# A helical minibinder against a Chloroflexota metal-sensitive transcriptional regulator

Target, a metal-sensitive transcriptional regulator from a Chloroflexota bacterium, possibly one domain of it: MAAMDRDKALRDRLRRLEGQIGGTVRMLDDARPCEDILTQLMAARSAIDRAAGELVNNHIDDCLARLPAEDARATVSRAIKMLGKIS

Starting design, a 93-residue minibinder: MSEEIKKEIIEALAYNFKLGSKLFQIFAFLNKGMVLSEEGIELLKVLVRIMESFLEELKKLGAEEEIIKEFEEDLKEFKEYIKKKEEELKKSQ

In silico complex, binder last:
Amino acid sequence: MAAMDRDKALRDRLRRLEGQIGGTVRMLDDARPCEDILTQLMAARSAIDRAAGELVNNHIDDCLARLPAEDARATVSRAIKMLGKIS
Amino acid sequence: MSEEIKKEIIEALAYNFKLGSKLFQIFAFLNKGMVLSEEGIELLKVLVRIMESFLEELKKLGAEEEIIKEFEEDLKEFKEYIKKKEEELKKSQ
Repeated sequence: MAAMDRDKALRDRLRRLEGQIGGTVRMLDDARPCEDILTQLMAARSAIDRAAGELVNNHIDDCLARLPAEDARATVSRAIKMLGKIS
Repeated sequence: MSEEIKKEIIEALAYNFKLGSKLFQIFAFLNKGMVLSEEGIELLKVLVRIMESFLEELKKLGAEEEIIKEFEEDLKEFKEYIKKKEEELKKSQ
């Protein structure tokens, strides 16, 4: 996948998340129930986590195509360790 | 809002900020040594704005000053990275 195409898709996902967060900020300003705010913050967490997974997945094909298998495996393994599930 | 629930909201915001920081770092790592596309630079800018929104809410809720300073330093570093990558892209054109 070309760098422009994968970056565009991730950018567009993040733009949608930005809009979602704007809604959460308005809930705080509007004194909405705190459980609704927490629900939205958990949704934002999930969206960021999915964006990180998408980022790694989009780079796997590029790494496999560009790098010797050992280097590709090491690069992908390190990126996976950086994802939120390991930290 | 009760202090317990306020604390939960603060913790969720801080967690989300740190997760955004991690996403930024993963992007930078996977693109190490490369000139970023215009779309890549824009996605980092959107991510910084998302993280700024979390930080602004943390400030409104009175999160600890130490946490605020740490997050402000992270954002400064990320903005400097973006500026560097913008300059690299301009030189490549």

The site is a largely helical surface with a hydrophobic middle and charged margins. The binder's first helix runs from the target's Cys34 and Leu38, past Leu41 and Ile48, to Leu55 and Met82. Its second helix follows the target's Leu14, Ile21 and Val25, with Asp7, Arg11, Arg15 and Glu18 alongside.

All structures here are computed, and every effect on binding is a judgment from the predicted interface, with nothing measured. Each mutant is built on and compared with the baseline, the best design up to that point.

## The loop and the second helix

Introducing glutamine in place of both Met34 and Glu57 raises the binder's predicted affinity. In the loop, Met34 only grazes the target's Arg6, and Gln34 is just as loosely placed near Asp62 and Arg66. Gln57 lies against the target's Val25 and Leu28 as the glutamate does, while the binder's Ile9 gains contact with Ile37. A neutral amide may suit those hydrophobic neighbors better than a charge, though the two substitutions cannot be separated. This mutant becomes the baseline.

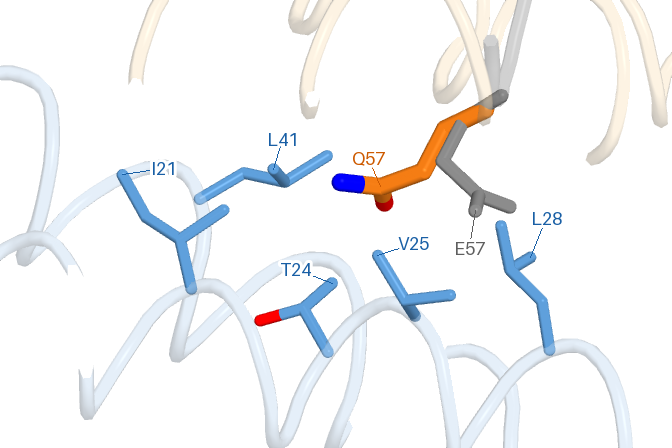
Glutamine in place of Glu57 near the target's Ile21, Val25 and Leu28, with the old side chain gray, the new one orange and target residues blue. Only one of the repeated predictions is pictured each time, with dashes for its possible hydrogen bonds; the text counts only contacts that most of the models share.

Arginine in place of Glu42 renders the binder far less potent at binding the target in the prediction. Glu42 rests against the target's Arg11 and Arg15 and forms a salt bridge with the latter, whereas Arg42 merely brushes Arg11. The likely cost is a lost ion pair and a positive charge facing two arginines. A new salt bridge from the binder's Glu39 to Arg11 does not make up for it, and the baseline stands.

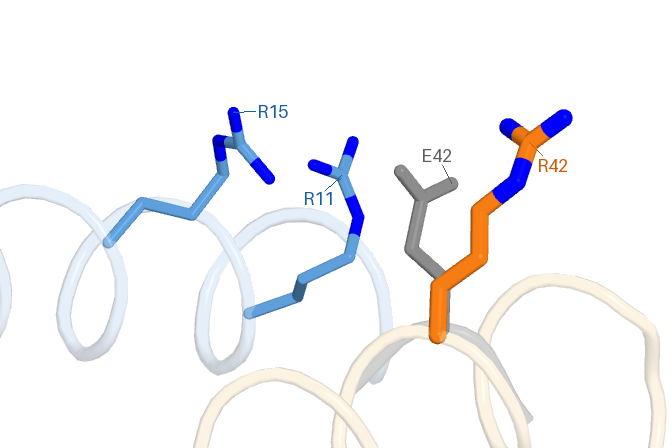
Arginine in place of Glu42, with the target's Arg11 and Arg15.

For glutamine in place of Leu47, the predicted effect on binding is strongly unfavorable. Leu47 has only marginal contact with the target's Leu14, yet the mutant adopts a different pose, with Gln47 against Ile80. The leucine may support the binder's own hydrophobic packing, which a polar amide would unsettle. It is retained.

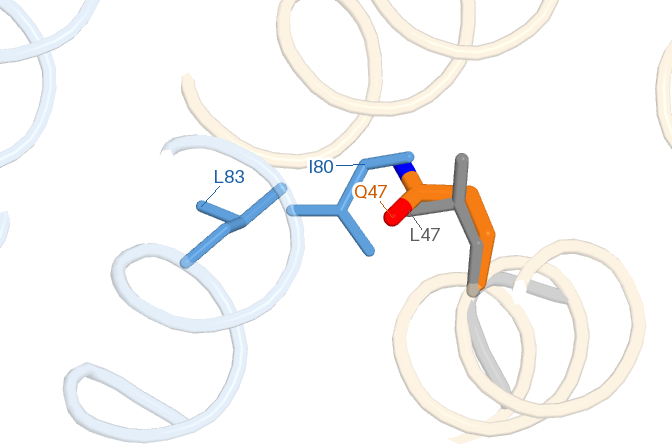
Glutamine in place of Leu47 near the target's Ile80 and Leu83, with the old binder laid onto the new pose.

Tyrosine in place of Ile50, with leucine in place of Gln57, flags a possible large loss of affinity. In the baseline, Ile50 nestles among the target's Leu14, Leu17, Glu18 and Ile21, and Gln57 meets Val25 and Leu28. The mutant cannot be placed on the target with confidence, so it has no contacts to interpret. A tyrosine ring could be too large for the isoleucine's space, but this pair does not establish that. Both substitutions are dropped.

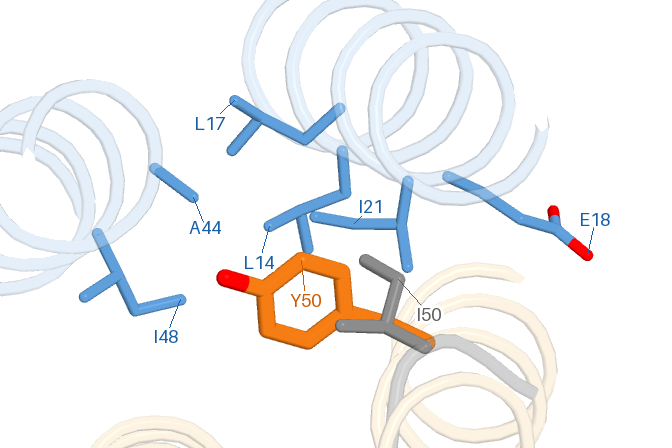
Tyrosine in place of Ile50, with the target's Leu14, Leu17, Glu18 and Ile21.

## The first helix and the surface around the target's Leu55

Once tryptophan is introduced in place of Leu19 and asparagine in place of Ser37, the modelled interaction weakens sharply. Leu19 touches the target's Arg45, Ile48, Asp49 and Ile86, and Trp19 keeps all but Arg45. Asn37 gives up the serine's hydrogen bond to the target's Asp7 and only skims that region. The binder's Ile26 and Glu39 also lose contacts, although Leu30 gains a backbone hydrogen bond to the target's Arg66. Either the bulky ring or the missing serine bond could be responsible, and neither substitution is kept.

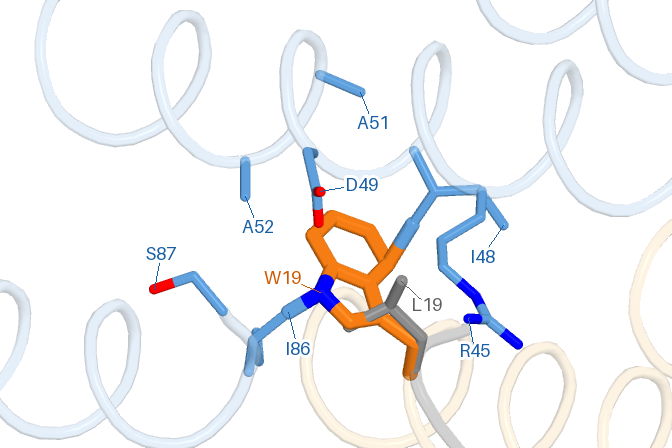
Tryptophan in place of Leu19, with the target's Arg45, Ile48, Asp49 and Ile86.

Introducing methionine in place of Ile26 and phenylalanine in place of Leu30 keeps the predicted affinity about the same. Met26 preserves contact with the target's Leu55, Met82 and Leu83 and extends to Ile86. Phe30 stays against Leu55, Val56 and His59, trading Ala79 for Met82. This patch seems to accept different hydrophobic shapes without rewarding the extra reach, so the baseline is unchanged.

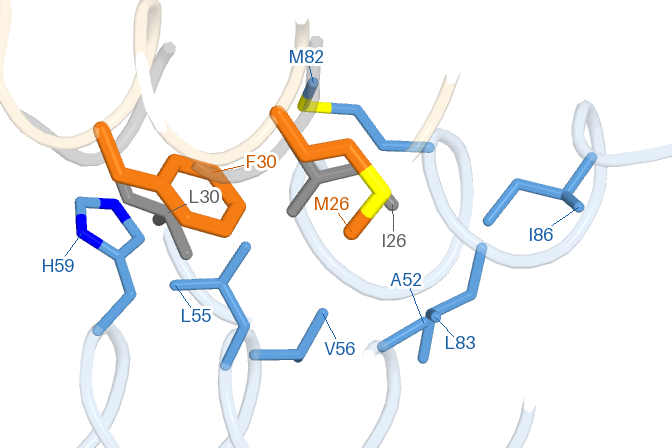
Phenylalanine in place of Leu30 and methionine in place of Ile26, with the target's Leu55, Val56, His59, Met82, Leu83 and Ile86.

Arginine in place of Ile26 is expected to make the binder less potent at binding. Of the isoleucine's partners on the target, Leu55, Met82 and Leu83, the arginine holds only Met82. The binder's Leu19, Phe29 and Leu30 each lose a contact too, though Leu30 picks up Met82. A charged group probably fits poorly in a patch that accommodates methionine, and Ile26 stays.

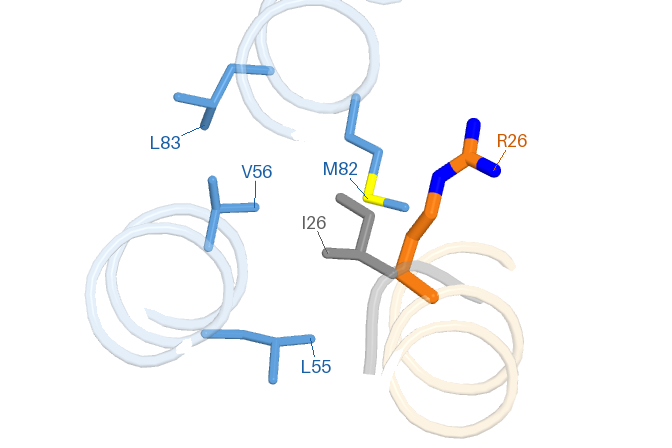
Arginine in place of Ile26, with the target's Leu55, Val56, Met82 and Leu83.

With alanine in place of Leu30 and glutamine in place of Glu42, the computed effect on binding is unfavorable. Ala30 still meets the target's His59 but no longer reaches Leu55, Val56 or Ala79. Gln42 remains beside Arg11 and loses the salt bridge to Arg15. Hydrophobic coverage and charge pairing are removed together, so their shares of the loss are unknown. The mutant is set aside.

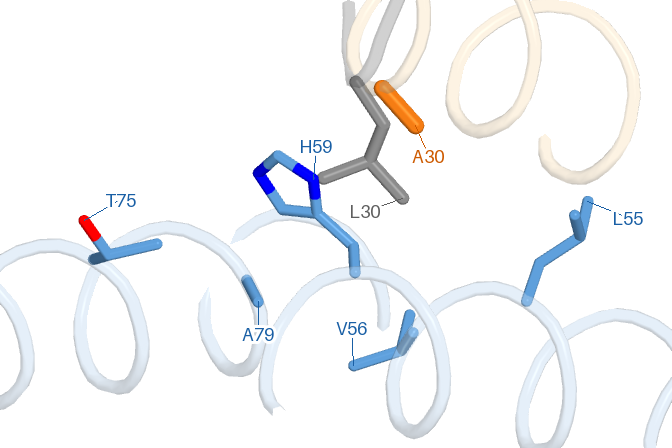
Alanine in place of Leu30, with the target's Leu55, Val56, His59 and Ala79.

The flag on phenylalanine in place of Leu19 and leucine in place of Ile50 is a possible steep drop in affinity. The binder moves to another pose: position 19 leaves the target's Arg45 and Ile48 for Val56, Asn57 and Leu83, and position 50 leaves Leu14 and Ile21 for Leu83 and Gly84. Both replacements are hydrophobic, which suggests that shape matters at one or both positions. The baseline keeps Leu19 and Ile50.

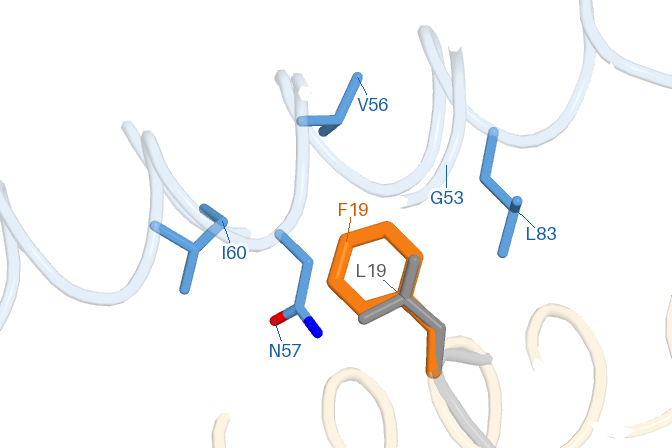
Phenylalanine in place of Leu19 near the target's Val56, Asn57 and Leu83, with the old binder laid onto the new pose.

Once aspartate is in place of Leu30 and glutamine in place of Glu42, the predicted interaction becomes much weaker. Asp30 hydrogen-bonds to the target's His59 but abandons Leu55, Val56 and Ala79, and Gln42 again lacks the bridge to Arg15. The earlier alanine mutant shares Gln42 and suffers less, which points to the aspartate for the added harm. One hydrogen bond is probably poor payment for a carboxylate in hydrophobic surroundings. Neither substitution is adopted.

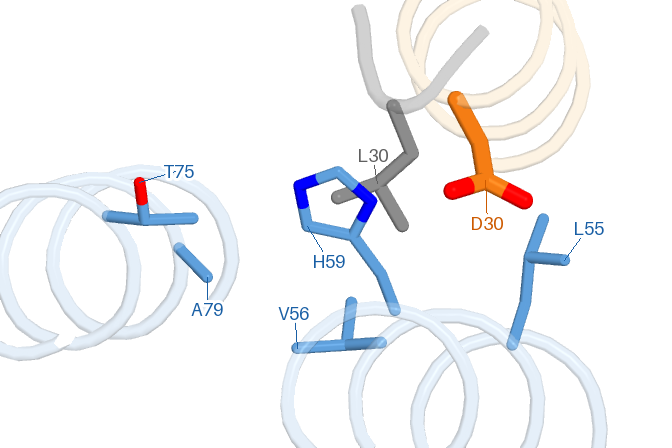
Aspartate in place of Leu30, with the target's Leu55, Val56, His59 and Ala79.

## The edge near the target's Leu38, Val25 and Asp29

Introducing phenylalanine in place of Glu8 increases the binder's computed affinity. In the baseline the glutamate scarcely reaches the target's Leu38, whereas the aromatic ring settles against it. Covering a leucine with a nonpolar surface is the likely benefit, and here the gain belongs to a single substitution. The Phe8 mutant becomes the baseline.

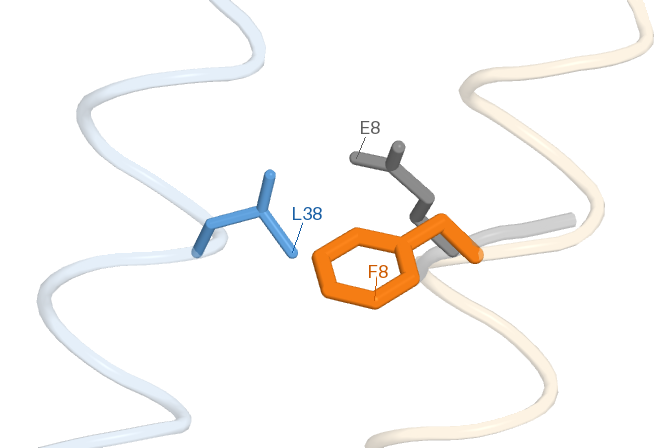
Phenylalanine in place of Glu8, with the target's Leu38.

Aspartate in place of Gln57 leaves the binder less potent at binding, by prediction. Gln57 lies over the target's Val25 and Leu28, but Asp57 finds no lasting partner. Farther away, the binder's Leu23 loses Leu14 and Leu55, and its Phe27 loses Asp7. Aspartate is probably too short and too polar for this spot, where the longer glutamate and glutamine both make contact. Gln57 remains.

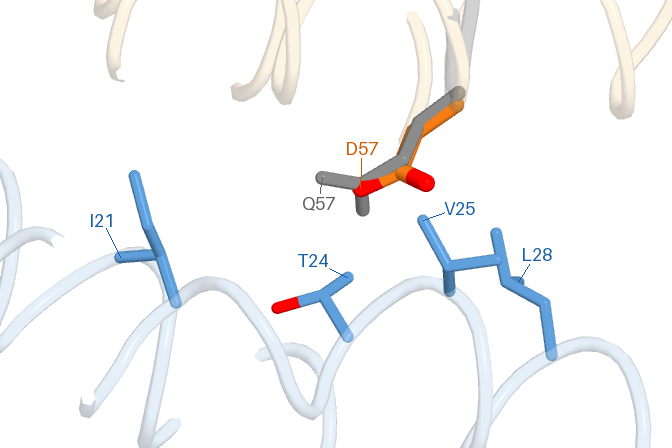
Aspartate in place of Gln57, with the target's Ile21, Thr24, Val25 and Leu28.

Histidine in place of Gln25, together with glutamate in place of Lys60, has essentially no predicted effect on binding. Position 25 sits at the fringe of the target's Met82 with either side chain. Glu60 loses the lysine's salt bridge to the target's Asp29 and makes no consistent contact. That peripheral ion pair appears to matter little, unlike the one at Glu42. The baseline does not change.

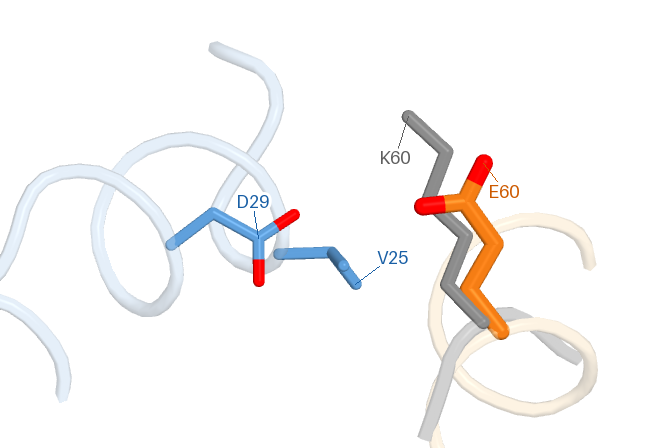
Glutamate in place of Lys60, with the target's Val25 and Asp29.

## Across the two-helix face

Tryptophan in place of both Asn16 and Leu43 is flagged for a possible major loss of affinity. In the baseline, Asn16 hydrogen-bonds to the backbone of the target's Leu41 and leans on Arg45, while Leu43 fits among Asp7, Leu10, Arg11 and Leu14. No reliable arrangement of the complex emerges for the mutant. Large rings at two closely fitted positions may hold the helices off the surface, though either alone might suffice. Both are discarded.

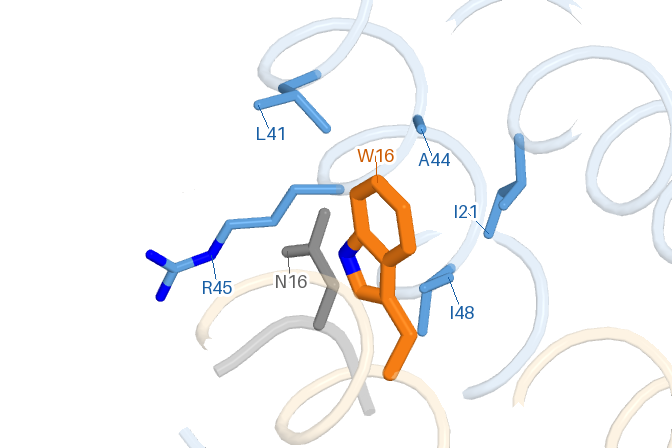
Tryptophan in place of Asn16, with the target's Leu41, Ala44, Arg45 and Ile48.

Once methionine is introduced in place of Ala12 and valine in place of Ile26, the modelled interaction persists at about the same strength. Met12 adds the target's Leu38 and Met42 to the alanine's contact with Leu41. Val26 keeps Leu55, Met82 and Leu83 and adds Ala79. Elsewhere, contacts are both gained and lost, including a new hydrogen bond from the binder's Asn31 to the target's Arg6. The extra contacts bring no clear advantage, and the baseline holds.

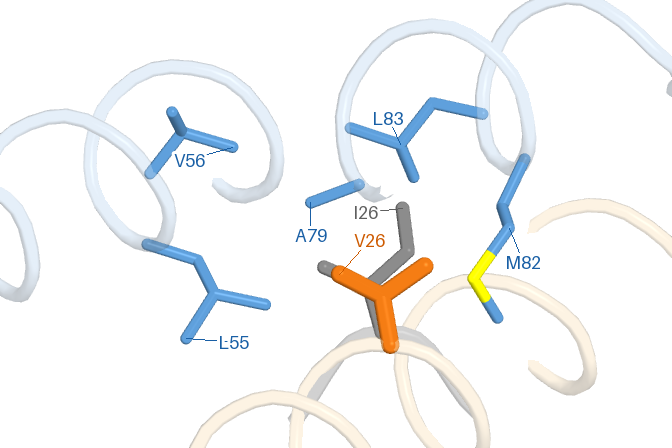
Valine in place of Ile26, with the target's Leu55, Ala79, Met82 and Leu83.

Introducing phenylalanine in place of Leu47 greatly lowers the predicted affinity. The ring reaches the target's Leu14 and Leu55, more than the leucine does, but the binder's Leu23 loses Leu14, Leu30 loses Leu55 and Phe27 shifts from Asp7 to His59. The binder's Arg49 also comes close to the like-charged Arg15 of the target. The ring seems to displace its neighbors. Taken with the glutamine mutant, this suggests that position 47 needs both hydrophobicity and moderate size, and Leu47 stays.

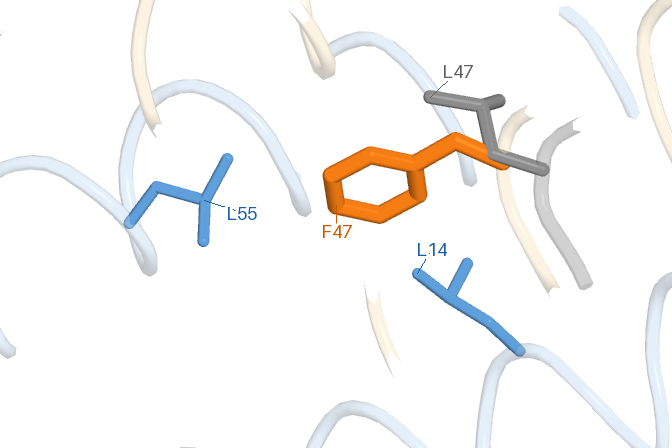
Phenylalanine in place of Leu47, with the target's Leu14 and Leu55.

Isoleucine in place of Phe29 and arginine in place of Leu30 render the binder much less potent in the modelled complex. Phe29 spans the target's Thr75, Arg78, Ala79 and Met82, whereas Ile29 reaches only Met82. Arg30 forms a salt bridge with the target's Asp7 and keeps Leu55 and His59, but gives up Val56 and Ala79. The binder's Asn31 also loses a hydrogen bond to His59. The new ion pair apparently cannot replace the hydrophobic coverage lost across both positions, and the mutant is not carried forward.

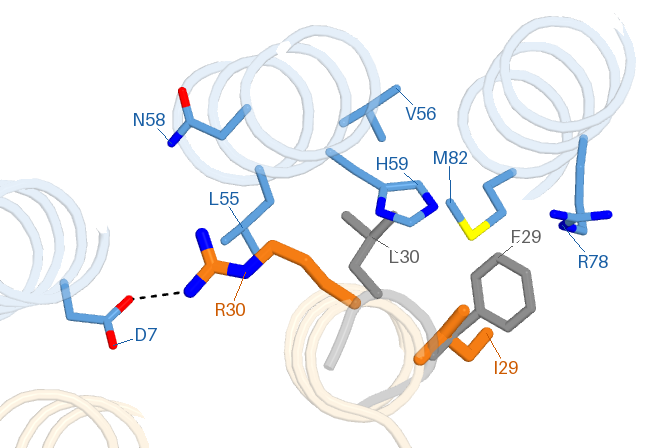
Arginine in place of Leu30 and isoleucine in place of Phe29, with the target's Asp7, Leu55, Val56, His59, Arg78 and Met82.

For tyrosine in place of Ile5 and phenylalanine in place of Leu23, the predicted effect on binding is favorable. Tyr5 keeps contact with the target's Cys34 and adds a hydrogen bond to Glu35. Phe23 retains Leu14, Ala51, Ala52 and Leu55 while letting go of Ile48, and the small alanines may leave room for its ring. The binder's Ile9 gains the target's Leu28, and Gln34 hydrogen-bonds to Arg66, though Phe27 and Leu61 each lose a contact. Neither substitution can be credited alone, and both enter the baseline.

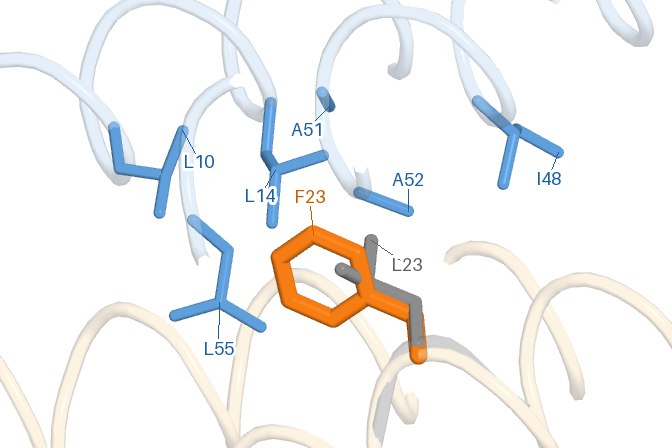
Phenylalanine in place of Leu23, with the target's Leu14, Ile48, Ala51, Ala52 and Leu55.

## The design and the site as a whole

The best design overall carries Tyr5, Phe8, Phe23, Gln34 and Gln57. It is predicted to bind far better than the start, with a confidently modelled interface.

Final design: MSEEYKKFIIEALAYNFKLGSKFFQIFAFLNKGQVLSEEGIELLKVLVRIMESFLEQLKKLGAEEEIIKEFEEDLKEFKEYIKKKEEELKKSQ

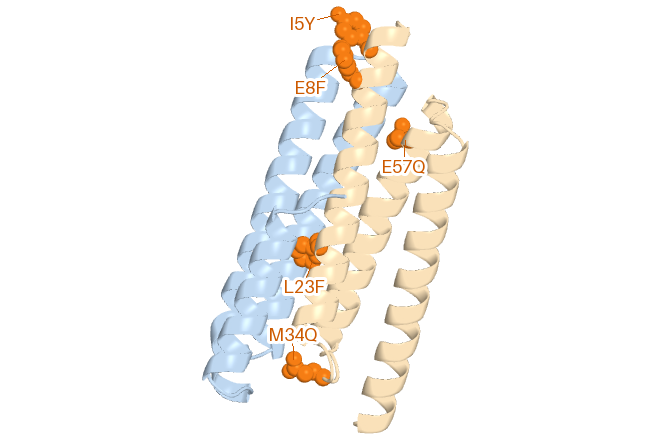
The whole final complex, with the target pale blue, the binder pale orange and side chains that differ from the start as orange spheres.

The predictions favor a closely fitted hydrophobic center, carried by the binder's Leu19, Phe23, Ile26, Phe29 and Leu30 on one helix and Leu43, Ile50 and Phe54 on the other. Positions 26 and 30 tolerate some variety of nonpolar side chains facing the target's Leu55 and Met82. Leu47 is best left alone despite its slight contact. The same caution applies to Asn16, Leu19, Ser37, Leu43 and Ile50, although these change only in paired substitutions.

Toward the edges, the predictions favor an aromatic ring at position 8 over the target's Leu38 and an acid at 42 facing Arg11 and Arg15. Glutamine at 57 is preferred to aspartate beside Val25 and Leu28. Tyr5 with Phe23, and Gln34 with Gln57, are supported as pairs, while the salt bridge to the target's Asp29 looks dispensable.

The changes to avoid, on these predictions, are charges at 26 or 30, a positive residue at 42, and added bulk where the fit is already close. A new hydrogen bond or salt bridge is unlikely to repay the loss of hydrophobic coverage on this target.